# An antibody interface with a putative cyanobacterial endonuclease

The target was a protein from Cyanobacteriota containing a putative restriction endonuclease domain. Its binding site spanned helices, strands and loops, mixing charged side chains with hydrophobic ones.

Target sequence: MNVYTSVKSTSPETEPDGCIRFSDISWEQFEAIEAAFKDFRGVKFFYLDRLLQIMTVSPEHEIIKKTLCMLLEAYMRANGIRFYGKGGPTLGNRELGGRKEPDDSYDIGTQKIVPDIAIEVVITSGGINTLEFYKRLGVLEVWFWQNSQLSLYYLTGENYEQISRSTFLPDLDLELLLRCAKEPDRYDAVTELLANISPV

The binder was an antibody Fv, starting from these sequences: VH: EVQLVESGGGLVQPGGSLRLSCAASGFTISDYAMHWVRQAPGKGLEWVASIYPEYGLSYYADSVKGRFTISADTSKNTAYLQMNSLRAEDTAVYYCARPLYGLAQLAFLYWGQGTLVTVSS VL: DIQMTQSPSSLSASVGDRVTITCRASQSTPYPVAWYQQKPGKAPKLLIYSTSTLQSGVPSRFSGSRSGTDFTLTISSLQPEDFATYYCQQFGNDNIWTFGQGTKVEIK

Modelled complex:
């Protein structure tokens, strides 16, 4: 099992996220649509500048999200880093021109109004400019998981620049994290991460 | 046009109380963080307090914690700073300020003209 | 707590001079810095945010940069209207804001 299922694949073995995009949607129309779905589970909205994305997340999306959460929290706890998992609270408002629920987010050190780190699992690409939304919100660090790759962006001036190390978690080995996150068994993924964390 | 107008400053004795107002126009105050910054005569700027109305959260500088209360009244589009147990070192011009966007900007773009608070016996 | 130490506290310069003002954080920080200009009797004016981003309407002779824990405001060619006091500002981990002590730029 583990020997032959540990290989990461780009083939479409899993059902992708369902995604529908609309243009020229006013904030009022967006609010009405969001309200109509208030009792419907499994739907995520992303609105920015009259563009609306409505997405249903796949089991793969949720597994990736959970695995990253478990690894990051295990790492931070093992290294004495105080954190607060904020999950995916709805962020943004009318004046910002956007609203989004991140896949996950964290405050490092102390609780914050706006997350220090936002995390996005991207199964279906395209559409709305996620980094523009986070720039307006002032989120300093944004992580993307896409196609079994992890990329980190830090807000420098008016733009995000890709970084090779987290500014909030500078000692975290991202290559190790990525390797552990690809482990099919989530329990073993955390065990492997903890076994390979540098003692210093 | 975005404007912030402070009022309510004046002369007060040590141990007294005063409430400052920051009347906002050109935007809806509940959509933004609001900040108070003070400047003692001949001195630098000191952050005093912030309110995040959407979340109902407020934060204070240690120098004023327990004595000052920041609040917002959406129906009047106004932020307030209630100052109790005033001390001579609270003498300053008090500014209110707003960021460029809602809650997220880490810099203060719009400032009022300031209102002077003098605490002397 | 992160302390911001601004230097120099004052300087004298001539029109056309290059002026450099530094704010040093007491420890490494992921948070950016903003810079403000204040003239006597006036409210502060935002010049630079996010460490290096020029606010709309601010002349291009102003620039901001970072090297490690040192944040720098530079005026490439000082103009008569630039004689003022300058402050750096940073957001801290516990949702507090800190201003530097200020730098008064005076005409020589």
């Amino acid at each position: 099992m583990n020997v032959y299922t540990s290989v990461k694949s780009t083939s479409p073995e899993t059902e992708p996220d369902g995604c529908i995009r609309f243009s020229d949607i006013s904030w009022e129309q967006f609010e009405a649509i969001e309200a109509a779905f208030k009792d419907f589970r499994g739907v995520k909205f992303f609105y920015l500048d009259r563009l609306l994305q409505i997405m249903t997340v796949s089991p793969e999306h949720e597994i990736i999200k959970k695995t990253l959460c478990m690894l990051l929290e295990a790492y931070m706890r093992a290294n004495g880093i105080r954190f607060y998992g904020k999950g995916g609270p709805t962020l943004g408002n009318r004046e910002l021109g956007g609203r989004k629920e991140p896949d996950d987010s964290y405050d490092i050190g102390t609780q914050k109004i706006v997350p220090d780190i936002a995390i996005e699992v991207v199964i279906t690409s395209g559409g709305i400019n996620t980094l523009e939304f986070y720039k307006r919100l002032g989120v300093l660090e944004v992580w993307f998981w896409q196609n079994s790759q992890l990329s980190l962006y830090y807000l420098t001036g008016e733009n995000y620049e890709q970084i090779s190390r987290s500014t909030f978690l500078p000692d975290l080995d991202l290559e190790l994290l990525l390797r552990c996150a690809k482990e099919p068994d989530r329990y073993d993924a955390v065990t492997e991460l903890l076994a390979n964390i540098s003692p210093v | 046009e975005v404007q912030l107008v402070e009022s309510g400053g004046g002369l007060v004795q040590p141990g007294g109380s005063l409430r400052l107002s920051c009347a906002a126009s050109g935007f809806t105050i509940s959509d933004y963080a609001m900040h108070w910054v003070r400047q003692a005569p001949g001195k630098g700027l000191e952050w005093v307090a912030s309110i995040y109305p959407e979340y109902g959260l407020s934060y204070y500088a240690d120098s004023v914690k327990g004595r000052f209360t920041i609040s917002a009244d959406t129906s009047k589009n106004t932020a307030y700073l209630q100052m109790n147990s005033l001390r001579a070192e609270d003498t300053a011009v008090y500014y209110c300020a707003r960021p460029l966007y809602g809650l997220a900007q880490l810099a203060f773009l719009y400032w009022g003209q300031g209102t002077l608070v003098t605490v002397s016996s | 707590d992160i302390q911001m130490t601004q230097s120099p506290s004052s300087l004298s310069a001539s029109v056309g001079d290059r002026v450099t003002i530094t704010c040093r954080a007491s420890q490494s920080t992921p948070y950016p810095v903003a810079w403000y200009q204040q003239k006597p009797g006036k409210a502060p004016k935002l010049l630079i945010y996010s460490t290096s981003t020029l606010q709309s309407g601010v002349p291009s002779r102003f620039s901001g940069s970072r090297s490690g824990t040192d944040f720098t405001l530079t005026i490439s060619s000082l103009q008569p209207e630039d004689f003022a006091t300058y402050y750096c500002q940073q957001f801290g981990n516990d949702n507090i804001w800190t201003f530097g002590q200020g730098t008064k730029v005076e005409i020589k």

Numbering runs sequentially along each chain shown. All the structures and outcomes here came from computational prediction, and none from experiment. At each step, a script placed mutations in the best design so far, called the reference.

## The heavy-chain loops and CDR-L3

Step 1 combined heavy-chain E54→G, S58→T and A104→S with light-chain N93→Y. Modelled with the target, this variant seemed a weaker binder than the starting design, which remained the reference. Heavy-chain positions 54 and 58 had no stable target contact before or after, and position 104 only grazed the surface. In CDR-L3, light-chain Y93 kept the backbone hydrogen bond to target T110 and added packing against target I108. Although contacts also formed elsewhere, heavy-chain Y32, Y101 and L103 lost theirs with target E95, L96 and I113, respectively. Those losses may have outweighed the gains.

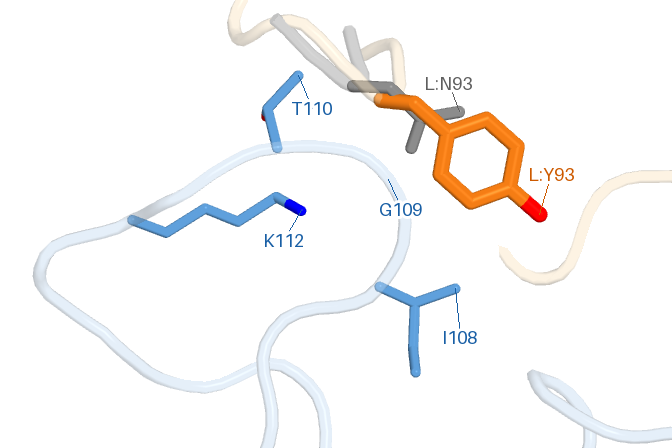
Light-chain N93→Y near target I108, T110 and K112, with the old side chain in gray, the new one in orange and target residues in blue. These views use one predicted model apiece and draw its polar contacts as dashes; only those that persist from model to model count as bonds in the text.

Step 2 made heavy-chain L103→N, Q105→S and L109→A in CDR-H3, plus light-chain N93→D. With these, affinity was expected to fall sharply, and the reference stood. The variant could not be placed reliably on the target, so its contacts were unknown. Heavy-chain L103 had rested against target I113, and a polar asparagine may have suited that hydrophobic neighbour poorly, although any of the mutations could have contributed.

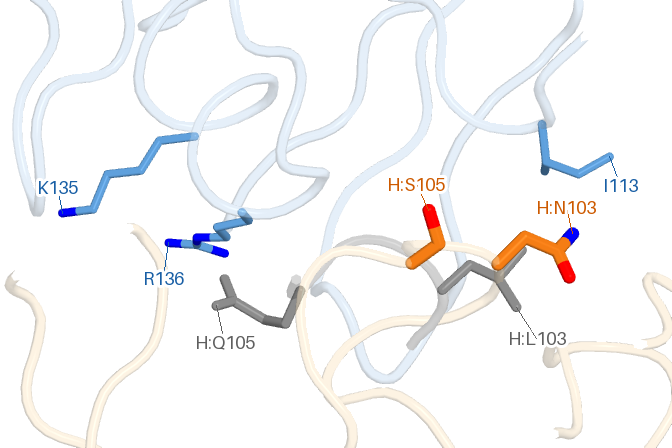
Heavy-chain L103→N and Q105→S, with target I113, K135 and R136.

Step 3 tried light-chain N95→R alone, which was predicted to leave binding about the same. Both asparagine and arginine at this CDR-L3 position hydrogen-bonded to the backbone of target Q111, so the extra length and charge found no new partner. Elsewhere, heavy-chain Y101 lost its packing with target L96. The mutation was not kept.

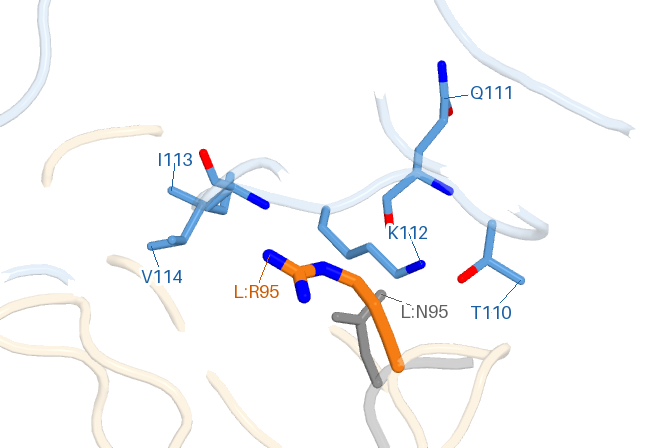
Light-chain N95→R beside the target stretch from T110 to V114.

## CDR-H1, CDR-H2 and CDR-L1

Step 4 was heavy-chain Y32→V in CDR-H1. In summary, it was a predicted improvement, and it became the reference. Tyrosine had hydrogen-bonded to target E95, whereas valine simply packed against it. Meanwhile, heavy-chain R98 gained a salt bridge to that glutamate, and heavy-chain D31 settled against target N93. The smaller side chain plausibly let the opposite charges approach each other, a benefit that seemed to outweigh lost packing at target L96, I113 and T167. A mutation can matter through what it allows other residues to do.

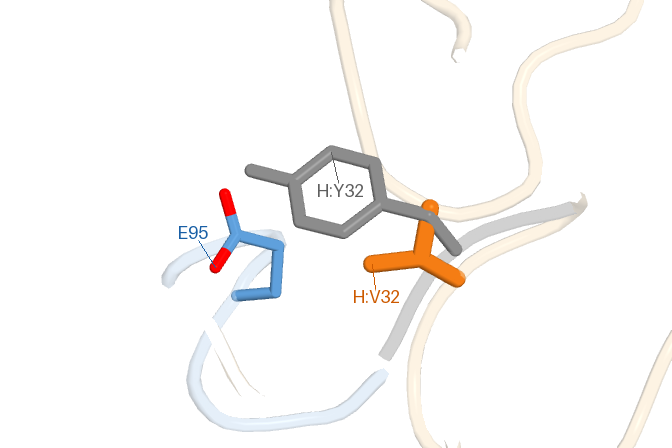
Heavy-chain Y32→V beside target E95.

Step 5 introduced heavy-chain Y52→R with light-chain P30→F, Y31→W and N93→K. Placed in the reference, they shifted predicted binding very unfavorably and were discarded. No trustworthy complex emerged, leaving only the old contacts as clues. In CDR-L1, light-chain P30 had lain against target F168, while light-chain Y31 had hydrogen-bonded to target D116 and packed against target L140. Larger rings may have fitted badly there, and tryptophan lacks tyrosine's hydroxyl. In CDR-H2, arginine also put a charge where an aromatic ring had met target I113.

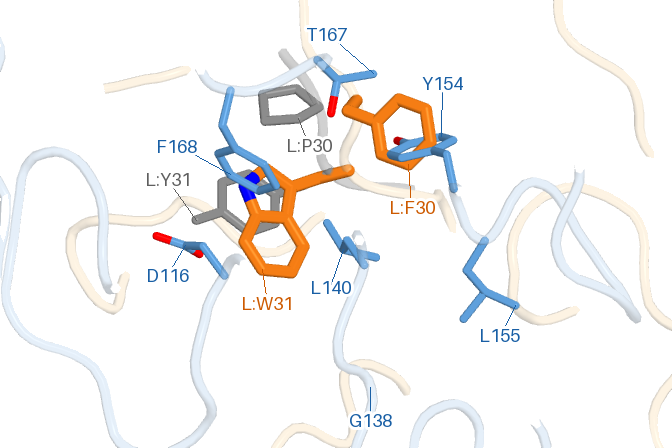
Light-chain Y31→W and P30→F, with the variant laid onto the earlier design's pose near target D116, L140, Y154 and F168.

Step 6 joined heavy-chain F27→L and Y52→F to light-chain P30→G. The modelled variant appeared a much weaker binder, with no dependable position on the target, and was set aside. Heavy-chain F27 had only brushed target E95, and heavy-chain Y52 had packed against target I113. Light-chain P30 had both contacted target F168 and made a backbone hydrogen bond to target Y154. Exchanging rigid proline for flexible glycine may have loosened that arrangement, though this step did not isolate the effect.

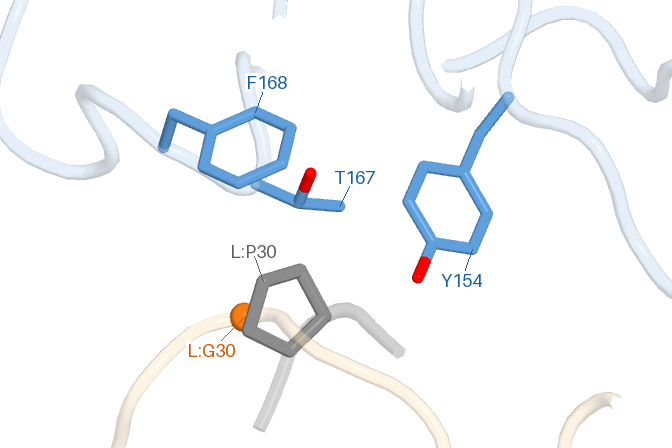
Light-chain P30→G, with target Y154, T167 and F168.

## CDR-H3 and its neighbouring loops

Step 7 made heavy-chain Y55→F and L103→Y with light-chain T29→N. A binder carrying these was expected to gain affinity, and all were carried into the new reference. Leucine at heavy-chain 103 had by then made only glancing contacts. Tyrosine packed against target G92, I113, V114 and L137 and hydrogen-bonded to the backbone of that glycine. A ring with a polar tip suits a hydrophobic patch bordered by exposed backbone.

Nearby, heavy-chain Y101 regained target L96, and heavy-chain A104 met target L137. Heavy-chain F55 kept its predecessor's packing against target I113, while light-chain position 29 still had no lasting contact. The new tyrosine was thus the likeliest contributor, but it was never tested alone.

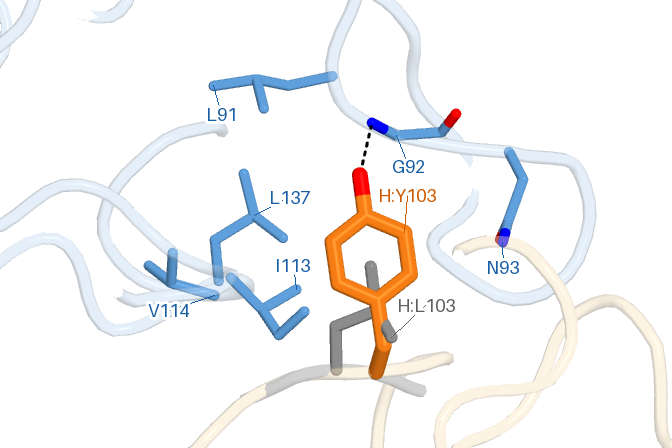
Heavy-chain L103→Y among target G92, I113, V114 and L137.

Step 8 tested heavy-chain F27→Y in CDR-H1. It was predicted to weaken binding, so phenylalanine stayed. The added hydroxyl turned a faint touch on target E95 into packing, and light-chain P30 gained contact with target L140. These contacts did not explain the decline.

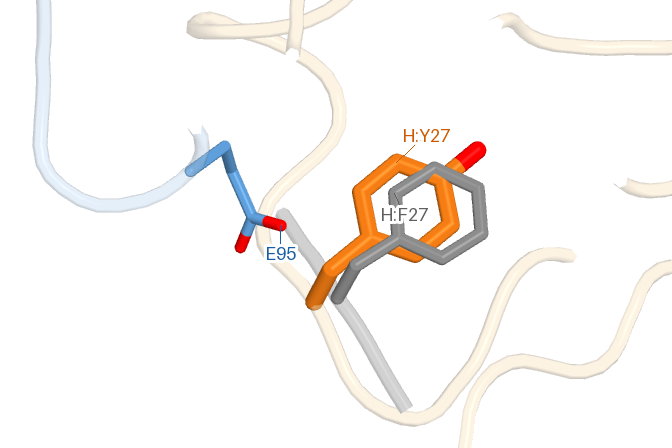
Heavy-chain F27→Y beside target E95.

Step 9 combined heavy-chain A104→S and Q105→P with light-chain N93→I and I96→K. The computed verdict was an improvement, and the whole set entered the reference. Heavy-chain S104 kept alanine's packing against target L137 and added hydrogen bonds to the backbone of target R136 and L137. Heavy-chain P105 lay against target V114, as glutamine had, and may have stiffened CDR-H3, although heavy-chain Y103 lost its packing with target G92. Light-chain position 93 stayed marginal, and light-chain position 96 made no stable contact.

The same serine had formed no such bonds in the unsuccessful step 1. Its value therefore probably depended on the surrounding loop.

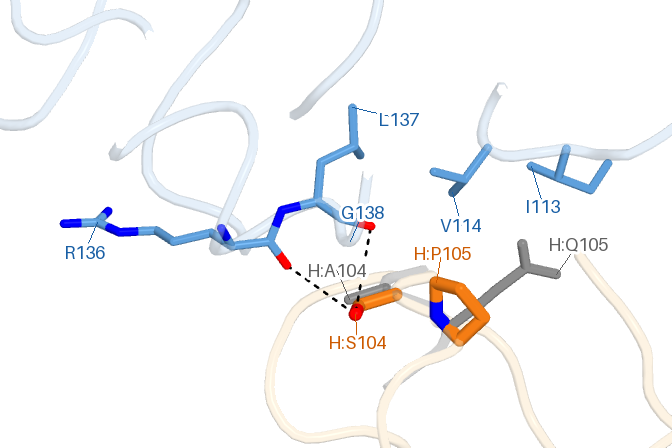
Heavy-chain A104→S and Q105→P, with target V114, R136 and L137.

## Around target E95 and I113

Step 10 brought in heavy-chain V32→Y, Y103→R and P105→Q with light-chain T53→I. Added to the reference, they moved predicted binding steeply downward and were dropped. The antibody shifted on the target. Heavy-chain R103 held none of tyrosine's contacts, consistent with a charge being ill suited to the hydrophobic patch. Heavy-chain Q105 merely skimmed the surface, and heavy-chain D31 and Y32 were no longer packed against target E95. In CDR-L2, light-chain I53 touched target G157 but lacked threonine's hydrogen bonds to the backbone of target G157 and E158.

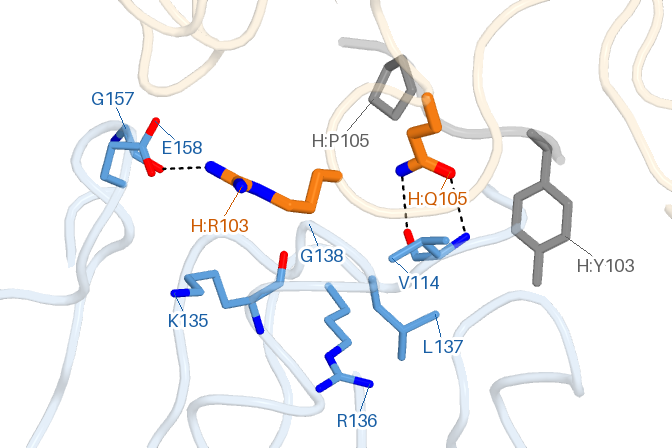
Heavy-chain Y103→R and P105→Q, with the old binder laid onto the new pose near target V114, R136 and L137.

Step 11 made heavy-chain V32→Y by itself. In the modelled complex it seemed a far weaker binder, and valine was retained. Tyrosine both packed against target E95 and hydrogen-bonded to it, yet the salt bridge from heavy-chain R98 disappeared, and negatively charged heavy-chain D31 came close to that same glutamate. Light-chain Y31 also lost its hydrogen bond to target K112. This mirrored step 4 and supported the inference that the bulky ring disturbed the charge pairing around target E95.

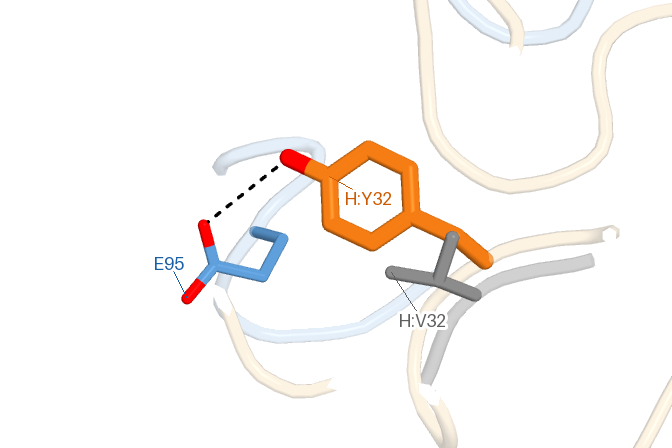
Heavy-chain V32→Y beside target E95.

## Contacts across both chains

Step 12 combined heavy-chain L57→V and S104→L with light-chain Y31→R. With these in the binder, expected affinity dropped greatly, and the reference was unchanged. No reliable binding arrangement was found. Leucine could not supply serine's side-chain hydrogen bonds, and valine shortened a residue that had reached target I113. Light-chain Y31 had hydrogen-bonded to target K112 and D116 while packing against target K112, L140 and F168. Arginine might have suited the aspartate, but probably not the lysine or the hydrophobic residues.

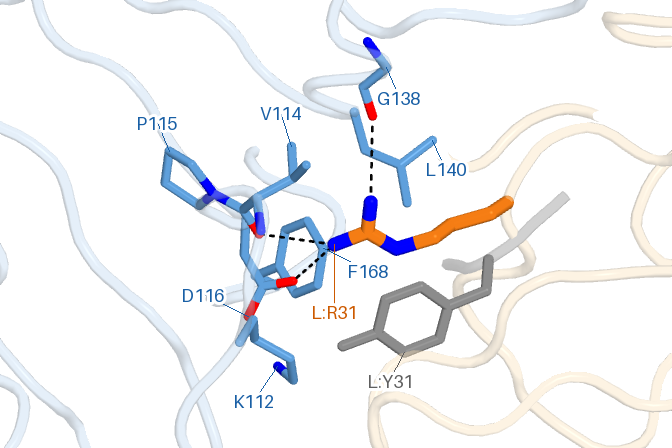
Light-chain Y31→R among target K112, D116, L140 and F168.

Step 13 made heavy-chain D31→A, V32→P and Y52→A with light-chain I93→V. The set was predicted to weaken binding severely and was not adopted. Heavy-chain positions 31 and 32 let go of target N93 and E95, perhaps because proline reshaped CDR-H1, and heavy-chain E54 lost its hydrogen bond to target N93. Heavy-chain A52 still reached target I113, while light-chain V93 remained peripheral. New hydrogen bonds to target T110 and Q111 evidently did not compensate.

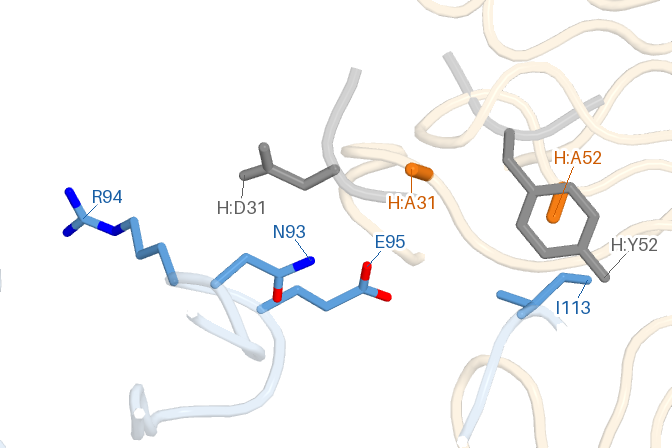
Heavy-chain D31→A and Y52→A, with target N93, E95 and I113.

Step 14 joined heavy-chain V32→Y and F55→Y to light-chain P30→Y. In the reference, they turned predicted binding strongly for the worse and were rejected. The complex was too uncertain to interpret. Light-chain P30 had fitted against target T167 and F168, where tyrosine may have been too large, and heavy-chain F55 had met target I113. However, heavy-chain V32→Y had already caused a large setback alone, so the other mutations could not be judged.

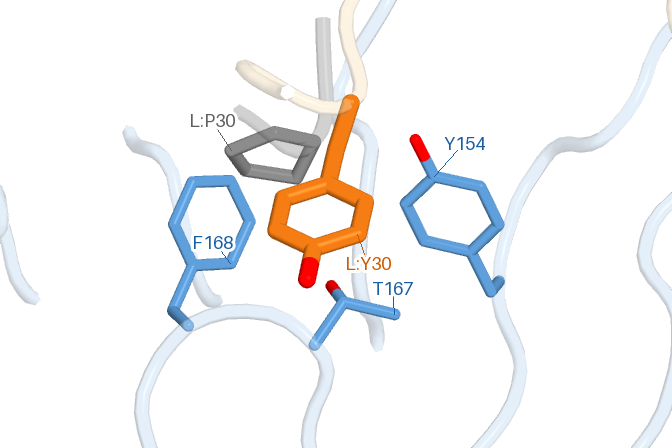
Light-chain P30→Y, with target Y154, T167 and F168.

## The whole interface

The best design came from step 9 and was predicted to bind far better than the start. It carried heavy-chain Y32→V, Y55→F, L103→Y, A104→S and Q105→P, with light-chain T29→N, N93→I and I96→K.

Final sequences: VH: EVQLVESGGGLVQPGGSLRLSCAASGFTISDVAMHWVRQAPGKGLEWVASIYPEFGLSYYADSVKGRFTISADTSKNTAYLQMNSLRAEDTAVYYCARPLYGYSPLAFLYWGQGTLVTVSS VL: DIQMTQSPSSLSASVGDRVTITCRASQSNPYPVAWYQQKPGKAPKLLIYSTSTLQSGVPSRFSGSRSGTDFTLTISSLQPEDFATYYCQQFGIDNKWTFGQGTKVEIK

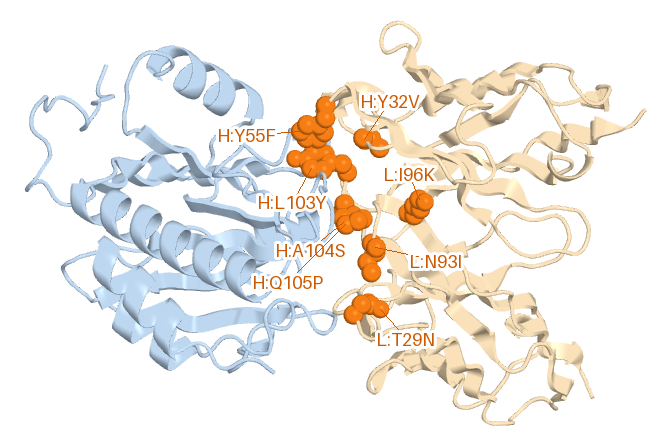
The whole final complex, with the target in pale blue, the binder in pale orange and side chains that differ from the start as orange spheres.

At target E95, the predictions favored compact valine at heavy-chain 32, alongside a salt bridge from heavy-chain R98. This was the best-isolated preference, tested in both directions. Around target I113, V114 and L137, they favored aromatic or aliphatic side chains at heavy-chain 52, 55 and 57, with tyrosine, serine and proline at heavy-chain 103 to 105. That combination paired hydrophobic packing with hydrogen bonds to the target backbone, though its support came from grouped mutations.

On the light chain, the favored designs kept P30 against target T167 and F168, Y31 among target K112, D116 and L140, and a hydroxyl at position 53 for the backbone of target G157 and E158. The predictions argued against tyrosine at heavy-chain 27 or 32 and, less directly, against asparagine or arginine at heavy-chain 103 or replacing light-chain P30 and Y31. Above all, they disfavored gaining a local hydrogen bond at the expense of the salt bridge to target E95.